# Exploring a minibinder against a DUF86 domain-containing protein

The target is a DUF86 domain-containing protein from a Bacteroidales bacterium.

Target sequence: MREIVRDIDRLRHILEQIDLLTDLLPTLSYDSLDKDRVRYYGVVKMIEIIGEAAYKLTDEFVDIHGEVPWKVIRGMRHYLVHEYYQVSKEGLWDTLTVDLPELRPFIVKYINELTDK

Starting binder: QEILDTLYGHFMWMSEESMQRLRERLKTPEGRKEAVAKVRRMYAEFEGKPIPADVTDEALLAEIREALRRVDEQRAARRAARQ

Here is the predicted structure of the unmutated complex.
């Protein structure tokens, strides 16, 4: 019971960041992504929060939801914290435009599964 | 398998410049030692537990090389999809 509530909270945090980034995306382009340092750092931080939340999901949850590459998503947390200024611009753009949109429906599905149980 | 997934998850965020520096490090015995040591520290911090002591440095180097290969493969696929 308590572990399920914790996983729901982490999934909701992930969804919140995805939706904030989605709302921001129309103001961005590949060329402009790193031109404003404050905005760029904010984008990187939101992605870091997604990785942190994924890191805190229980092993039980992660083990049965293998359709999402949780280890890859968790890596966003560690690399971004230690390698901030050396982040791949191409990788960051692909995350914003492909990876997070693809992840979102799984996050919604999992929240629904855990809340309906 | 767990080591490789963790390294891949970390490496796919590295800039091309950082990946090239890592590739250059792997060309010398000293650079290979440094890379293994860095990966052991990164894994311990990232996973909250160390890589098992019975995983040899040679085995870990194989994982590092495979993770780099997977990043190259993924980036090539992403570039092709955007074309």
């Amino acid at each position: 019971m308590r572990e399920i509530v914790r996983d729901i909270d982490r999934l909701r945090h992930i969804l919140e960041q995805i939706d904030l980034l989605t709302d921001l995306l129309p103001t961005l382009s590949y060329d402009s992504l790193d031109k404003d340092r404050v905005r760029y750092y904010g984008v990187v931080k939101m992605i870091e929060i997604i990785g942190e939340a994924a890191y805190k999901l229980t092993d039980e949850f992660v083990d049965i939801h293998g359709e999402v590459p949780w280890k890859v998503i968790r890596g966003m947390r560690h690399y971004l914290v230690h390698e901030y200024y050396q982040v791949s611009k191409e990788g960051l753009w692909d995350t914003l435009t492909v990876d997070l949109p693809e992840l979102r429906p799984f996050i919604v599905k999992y929240i629904n599964e855990l809340t309906d149980k | 398998q767990e080591i490789l997934d963790t390294l891949y998850g970390h490496f796919m965020w590295m800039s091309e410049e950082s990946m090239q520096r890592l590739r250059e490090r792997l060309k010398t015995p000293e650079g290979r030692k440094e890379a293994v040591a860095k990966v052991r520290r990164m894994y311990a911090e990232f996973e909250g537990k160390p890589i098992p002591a019975d995983v040899t440095d040679e085995a870990l180097l194989a994982e590092i090389r495979e993770a780099l290969r997977r990043v190259d493969e993924q980036r090539a696929a992403r570039r092709a999809a955007r074309q």

All structures and binding outcomes here are computer predictions, not measurements.

## Candidate 1

Problem: In helix 4 of the binder, R79 forms a salt bridge with target E90, and R82 with target E90 and D94. Is binding preserved, improved or reduced following R79E and R82Y?

Solution: Reduced, by prediction, so the starting design remains the template, the best design so far. The mutant cannot be placed confidently on the target. Losing positive charge beside an acidic patch is a likely cause, though neither mutation is tested alone.

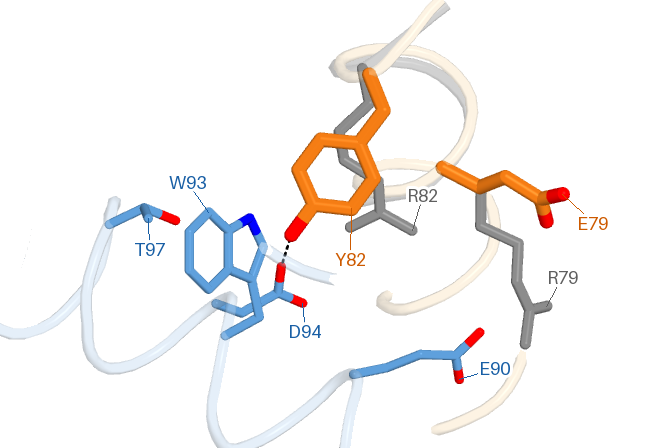
R79E and R82Y near target E90, W93 and D94, with old side chains gray, new ones orange and target residues blue. The close-ups each come from a single predicted structure, whose polar contacts are dashed; the description keeps to bonds found in a majority of the models.

## Candidate 2

Problem: Binder H10 rests against target Y79, and binder R79 pairs with target E90. Would a variant with H10K and R79H lose its grip?

Solution: Yes, its predicted grip loosens. No reliable bound arrangement emerges. Mostly neutral histidine probably replaces the arginine's salt bridge poorly, but H10K may also contribute.

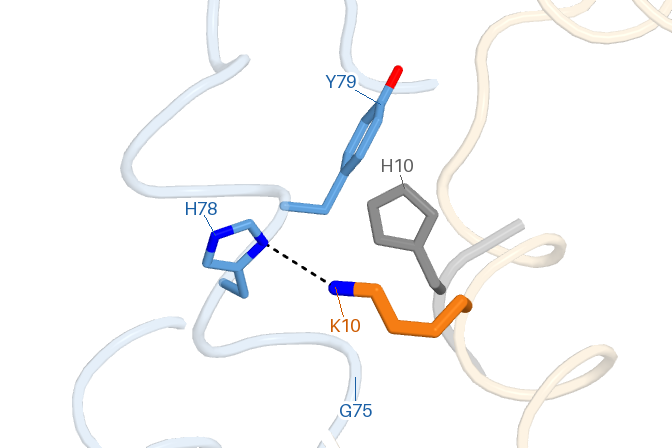
H10K beside target G75, H78 and Y79.

## Candidate 3

Problem: Binder W13 sits among target I47, M76, Y79, V87, L92 and T95, while binder S15 shares a backbone hydrogen bond with target Q86. What would you expect from W13F and S15T?

Solution: Expect stronger binding; both mutations enter the template. F13 keeps a backbone hydrogen bond to target S88 and trades target I47 for L80 and G91. T15 touches target Q86 without the backbone bond. The smaller ring may suit this hydrophobic pocket better, although the credit cannot be divided.

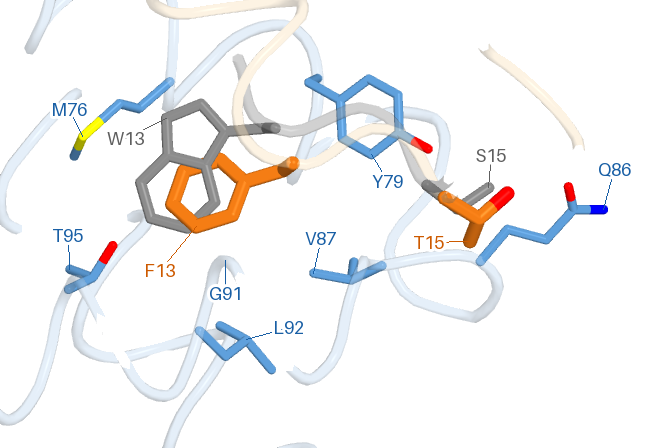
W13F and S15T among target M76, Y79, Q86, V87 and L92.

## Candidate 4

Problem: Binder F13 occupies that pocket, and binder R75 hydrogen-bonds to target S88 and touches E90. In short, what is the expected effect of F13M and R75F?

Solution: Little effect is expected, and the template stays. M13 no longer reaches target L92 or T95, while F75 gives up the hydrogen bond and lies against target E90 and G91. Gains and losses may cancel.

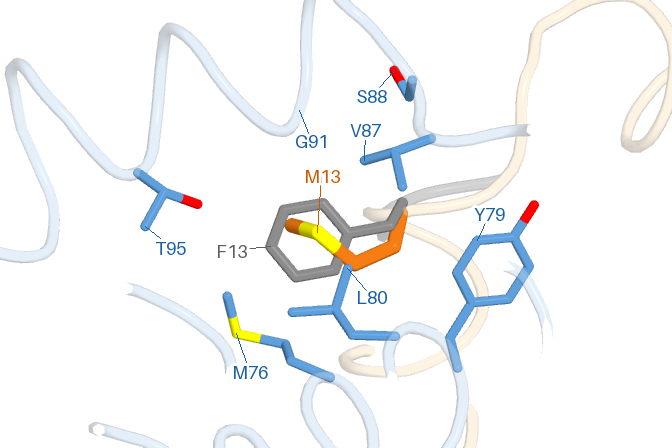
F13M among target M76, Y79, L80 and V87.

## Candidate 5

Problem: Binder G9, in helix 1, only grazes target V72, G75 and M76, while binder R79 pairs with target E90. Are G9K and R79E likely to strengthen binding?

Solution: No, they are predicted to weaken it greatly. The binder's placement becomes uncertain. Lysine may crowd a tight spot and glutamate may repel target E90, but their shares are unknown.

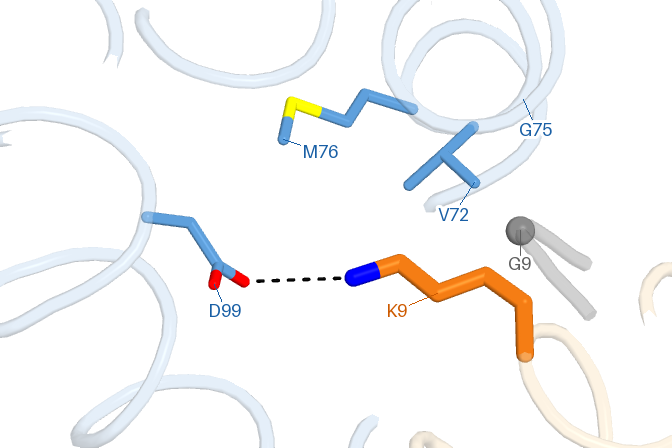
G9K near target V72, G75, M76 and D99.

## Candidate 6

Problem: In the current template, binder H10 hydrogen-bonds to target H78 and touches Y79. Is binding preserved, improved or reduced following H10F?

Solution: Preserved, by prediction, and the mutation is not kept. F10 lies against target G75 and H78, so nonpolar contact perhaps offsets the lost hydrogen bond.

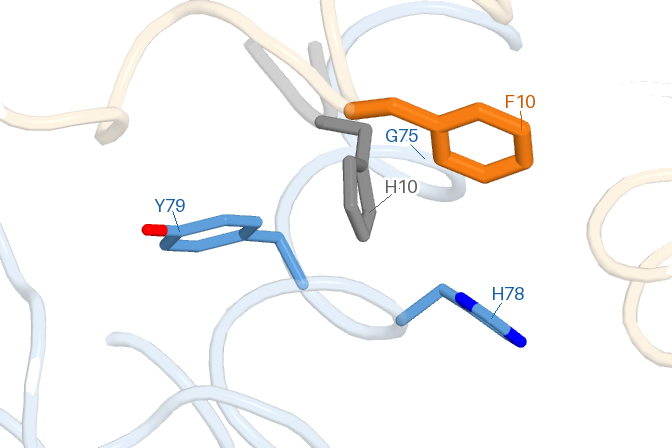
H10F beside target G75, H78 and Y79.

## Candidate 7

Problem: Binder F46, in helix 3, leans on target R74, R77 and H78, and its backbone bonds to target Y55. Would the F46Q variant lose its grip?

Solution: No, its modelled grip tightens, and it becomes the template. Q46 retains target Y55 and R74 and adds a hydrogen bond to the backbone of G75. Nearby, binder E45 bonds to target H78, and binder E47 gains a salt bridge with target R74. A slimmer, polar side chain probably suits this charged surface.

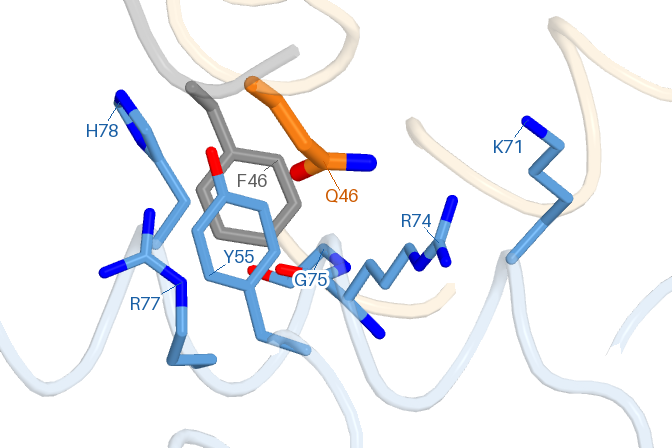
F46Q near target Y55, R74, G75, R77 and H78.

## Candidate 8

Problem: Binder K49 lies in a loop and makes no consistent contact with the target. What would you expect from K49R?

Solution: Expect roughly unchanged binding, with the template as before. R49 approaches the likewise positive target K71, apparently finding no useful partner.

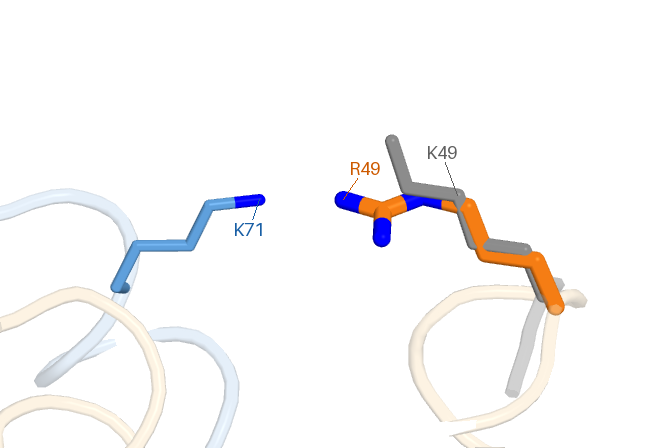
K49R near target K71.

## Candidate 9

Problem: Binder T6, in helix 1, just brushes target K71 and G75. Briefly, what is the expected effect of T6I?

Solution: It is expected to enhance binding and joins the template. I6 settles against target K71, plausibly because it suits the hydrocarbon stem of lysine. The gain comes even though binder Q46 loses its bond to target G75.

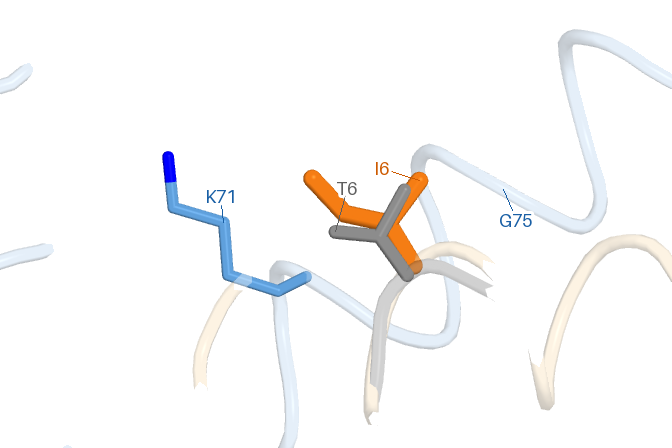
T6I beside target K71 and G75.

## Candidate 10

Problem: Binder G9 faces target V72, G75 and M76 with hardly any contact. Is G9V likely to strengthen binding?

Solution: No, predicted binding falls sharply. V9 touches all three, but binder D5 loses target K71 and V72, and binder I6 loses target K71. The added bulk probably wedges helix 1 away where glycine allows a close approach.

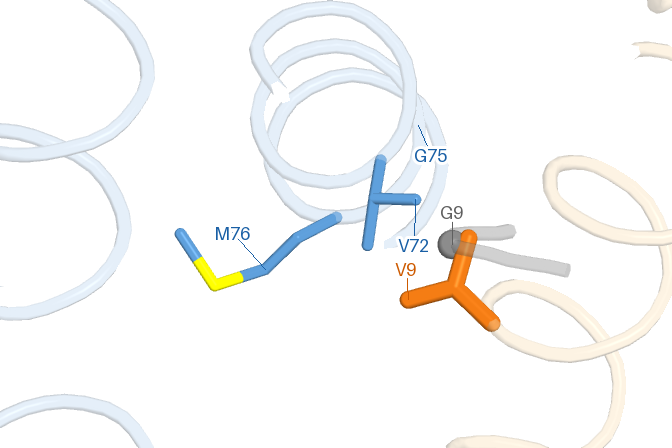
G9V facing target V72, G75 and M76.

## Candidate 11

Problem: Binder S18, in helix 2, hydrogen-bonds to target Q86. Is binding preserved, improved or reduced following S18Q?

Solution: Preserved in the prediction, so the template keeps serine. Q18 bonds to both target Q86 and Y79. The cost of ordering a longer side chain may cancel the extra bond.

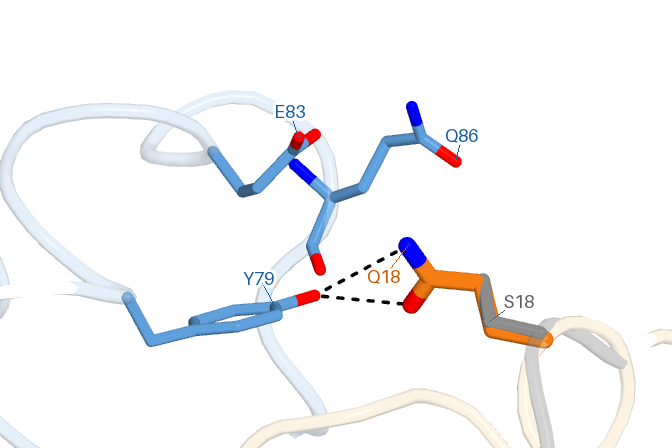
S18Q near target Y79, E83 and Q86.

## Candidate 12

Problem: Binder D5, in helix 1, rests on target K71 and V72. Would the D5E variant lose its grip?

Solution: No, its computed grip stays about the same, and the template stands. E5 touches the same residues with the same charge, so the extra length seems unimportant.

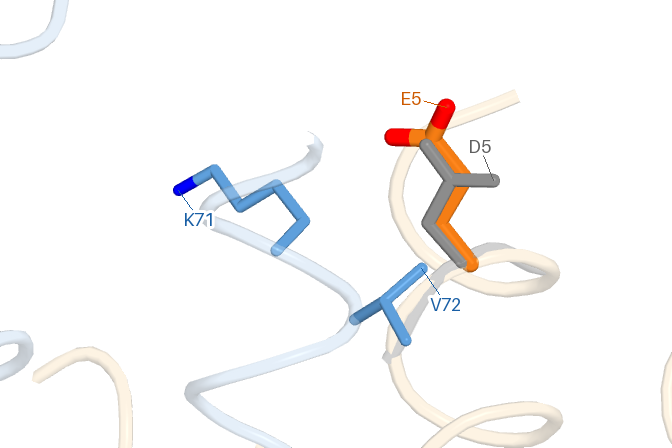
D5E beside target K71 and V72.

## Candidate 13

Problem: Binder I6 lies against target K71. What would you expect from I6W?

Solution: Expect similar binding; isoleucine stays. W6 reaches target R74, G75 and H78 instead, while binder E45 loses its bond to target H78. The large ring appears to exchange one useful set of contacts for another.

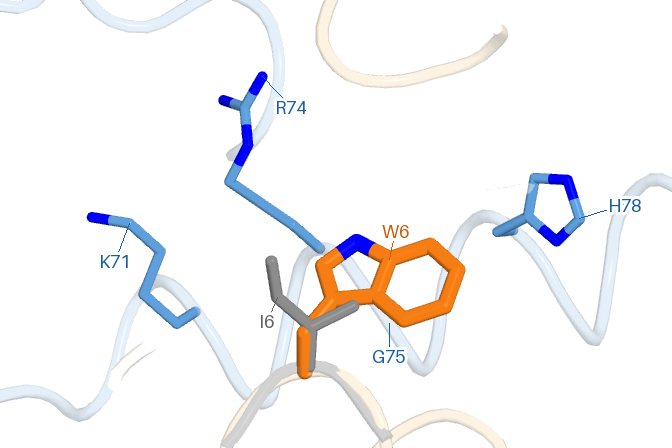
I6W near target K71, R74, G75 and H78.

## Candidate 14

Problem: Binder E47, in helix 3, forms salt bridges with target K71 and R74. What is the expected effect of E47R?

Solution: It is expected to diminish binding and is dropped. Both bridges vanish, and R47 sits near target R74, probably turning attraction into repulsion.

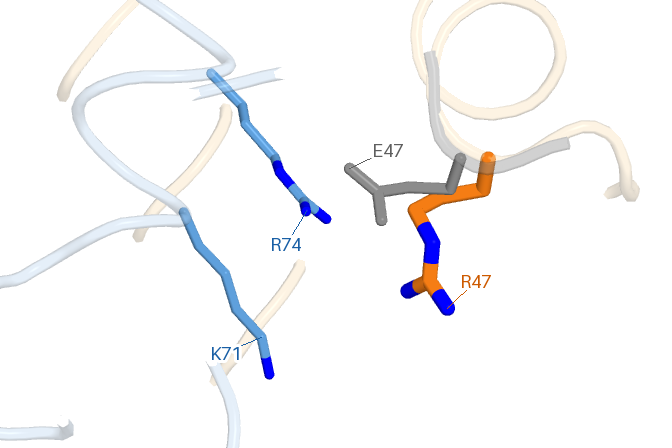
E47R near target K71 and R74.

## Candidate 15

Problem: Binder H10 now contacts target G75 and Y79. Is H10V likely to strengthen binding?

Solution: Yes, by prediction, and the template takes it on. V10 touches the same residues, so the contacts alone do not explain the gain. A compact nonpolar group may fit better than the ring of histidine or phenylalanine.

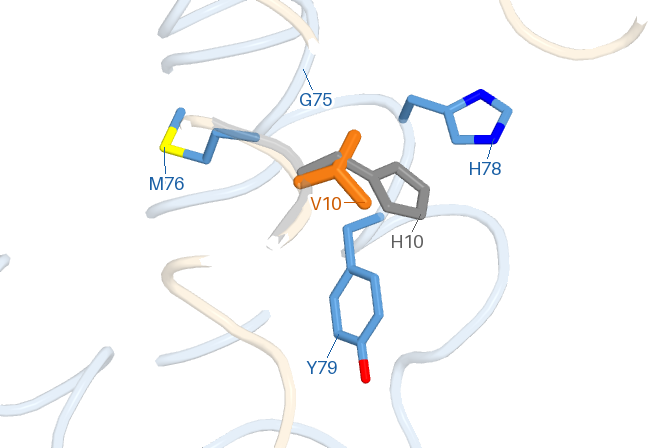
H10V beside target G75, M76, H78 and Y79.

## Candidate 16

Problem: Binder S18 now only skims target Q86, and binder K49 has no regular partner. Is binding preserved, improved or reduced following S18Q and K49R together?

Solution: Predicted binding is preserved, and neither is kept. Q18 bonds to target Y79 and touches Q86, while R49 again nears target K71. The pair appears as neutral as each mutation alone.

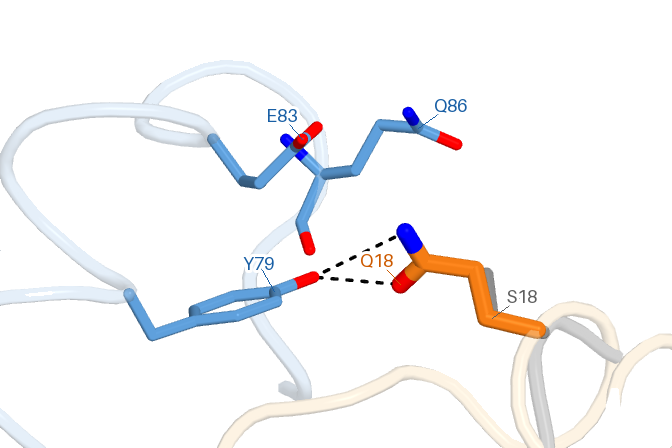
S18Q beside target Y79, E83 and Q86.

## Candidate 17

Problem: Binder D5 touches target K71 and V72, whereas binder A80, in helix 4, has no lasting target contact. Would a variant with D5E and A80K lose its grip?

Solution: No, its predicted grip is much the same, leaving the template unchanged. E5 keeps the same partners and K80 finds none, which probably explains the result.

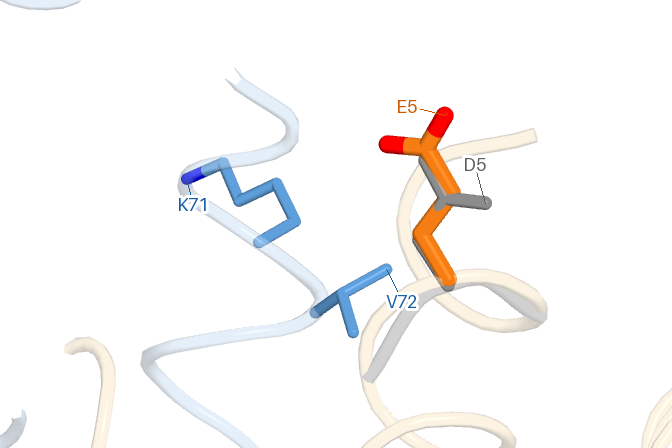
D5E near target K71 and V72.

## The resulting design

The best design is candidate 15, which carries T6I, H10V, W13F, S15T and F46Q. Its modelled interface is confident, and it is predicted to bind far better than the start.

Final binder: QEILDILYGVFMFMTEESMQRLRERLKTPEGRKEAVAKVRRMYAEQEGKPIPADVTDEALLAEIREALRRVDEQRAARRAARQ

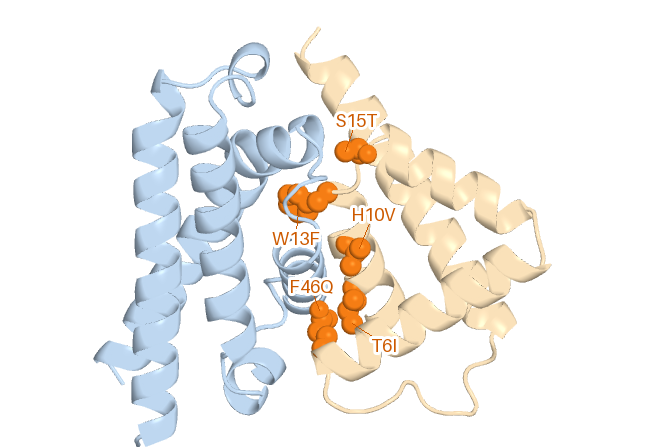
The final complex, with the target pale blue, the binder pale orange and the mutated side chains as orange spheres.

## What does this target want from a binder?

The predictions favor a hydrophobic anchor at binder position 13, with phenylalanine among target M76, Y79, L80, V87 and L92 and its backbone bonded to S88. Along the same binder helix, they favor a hydrophobic residue at 6, glycine at 9 and compact valine at 10.

Around this core, they favor polar and complementary side chains: glutamine at binder position 46, and glutamate at 47 facing target K71 and R74. Binder R78, R79 and R82 pair with the acidic target patch of E90, D94 and D99, although R78 is never varied and the other two change only in double mutants.

The substitutions tried at binder positions 5, 18, 49 and 80 make little predicted difference. The predictions argue against bulk at 9, positive charge at 47 and, less certainly, removing the arginines at 79 and 82.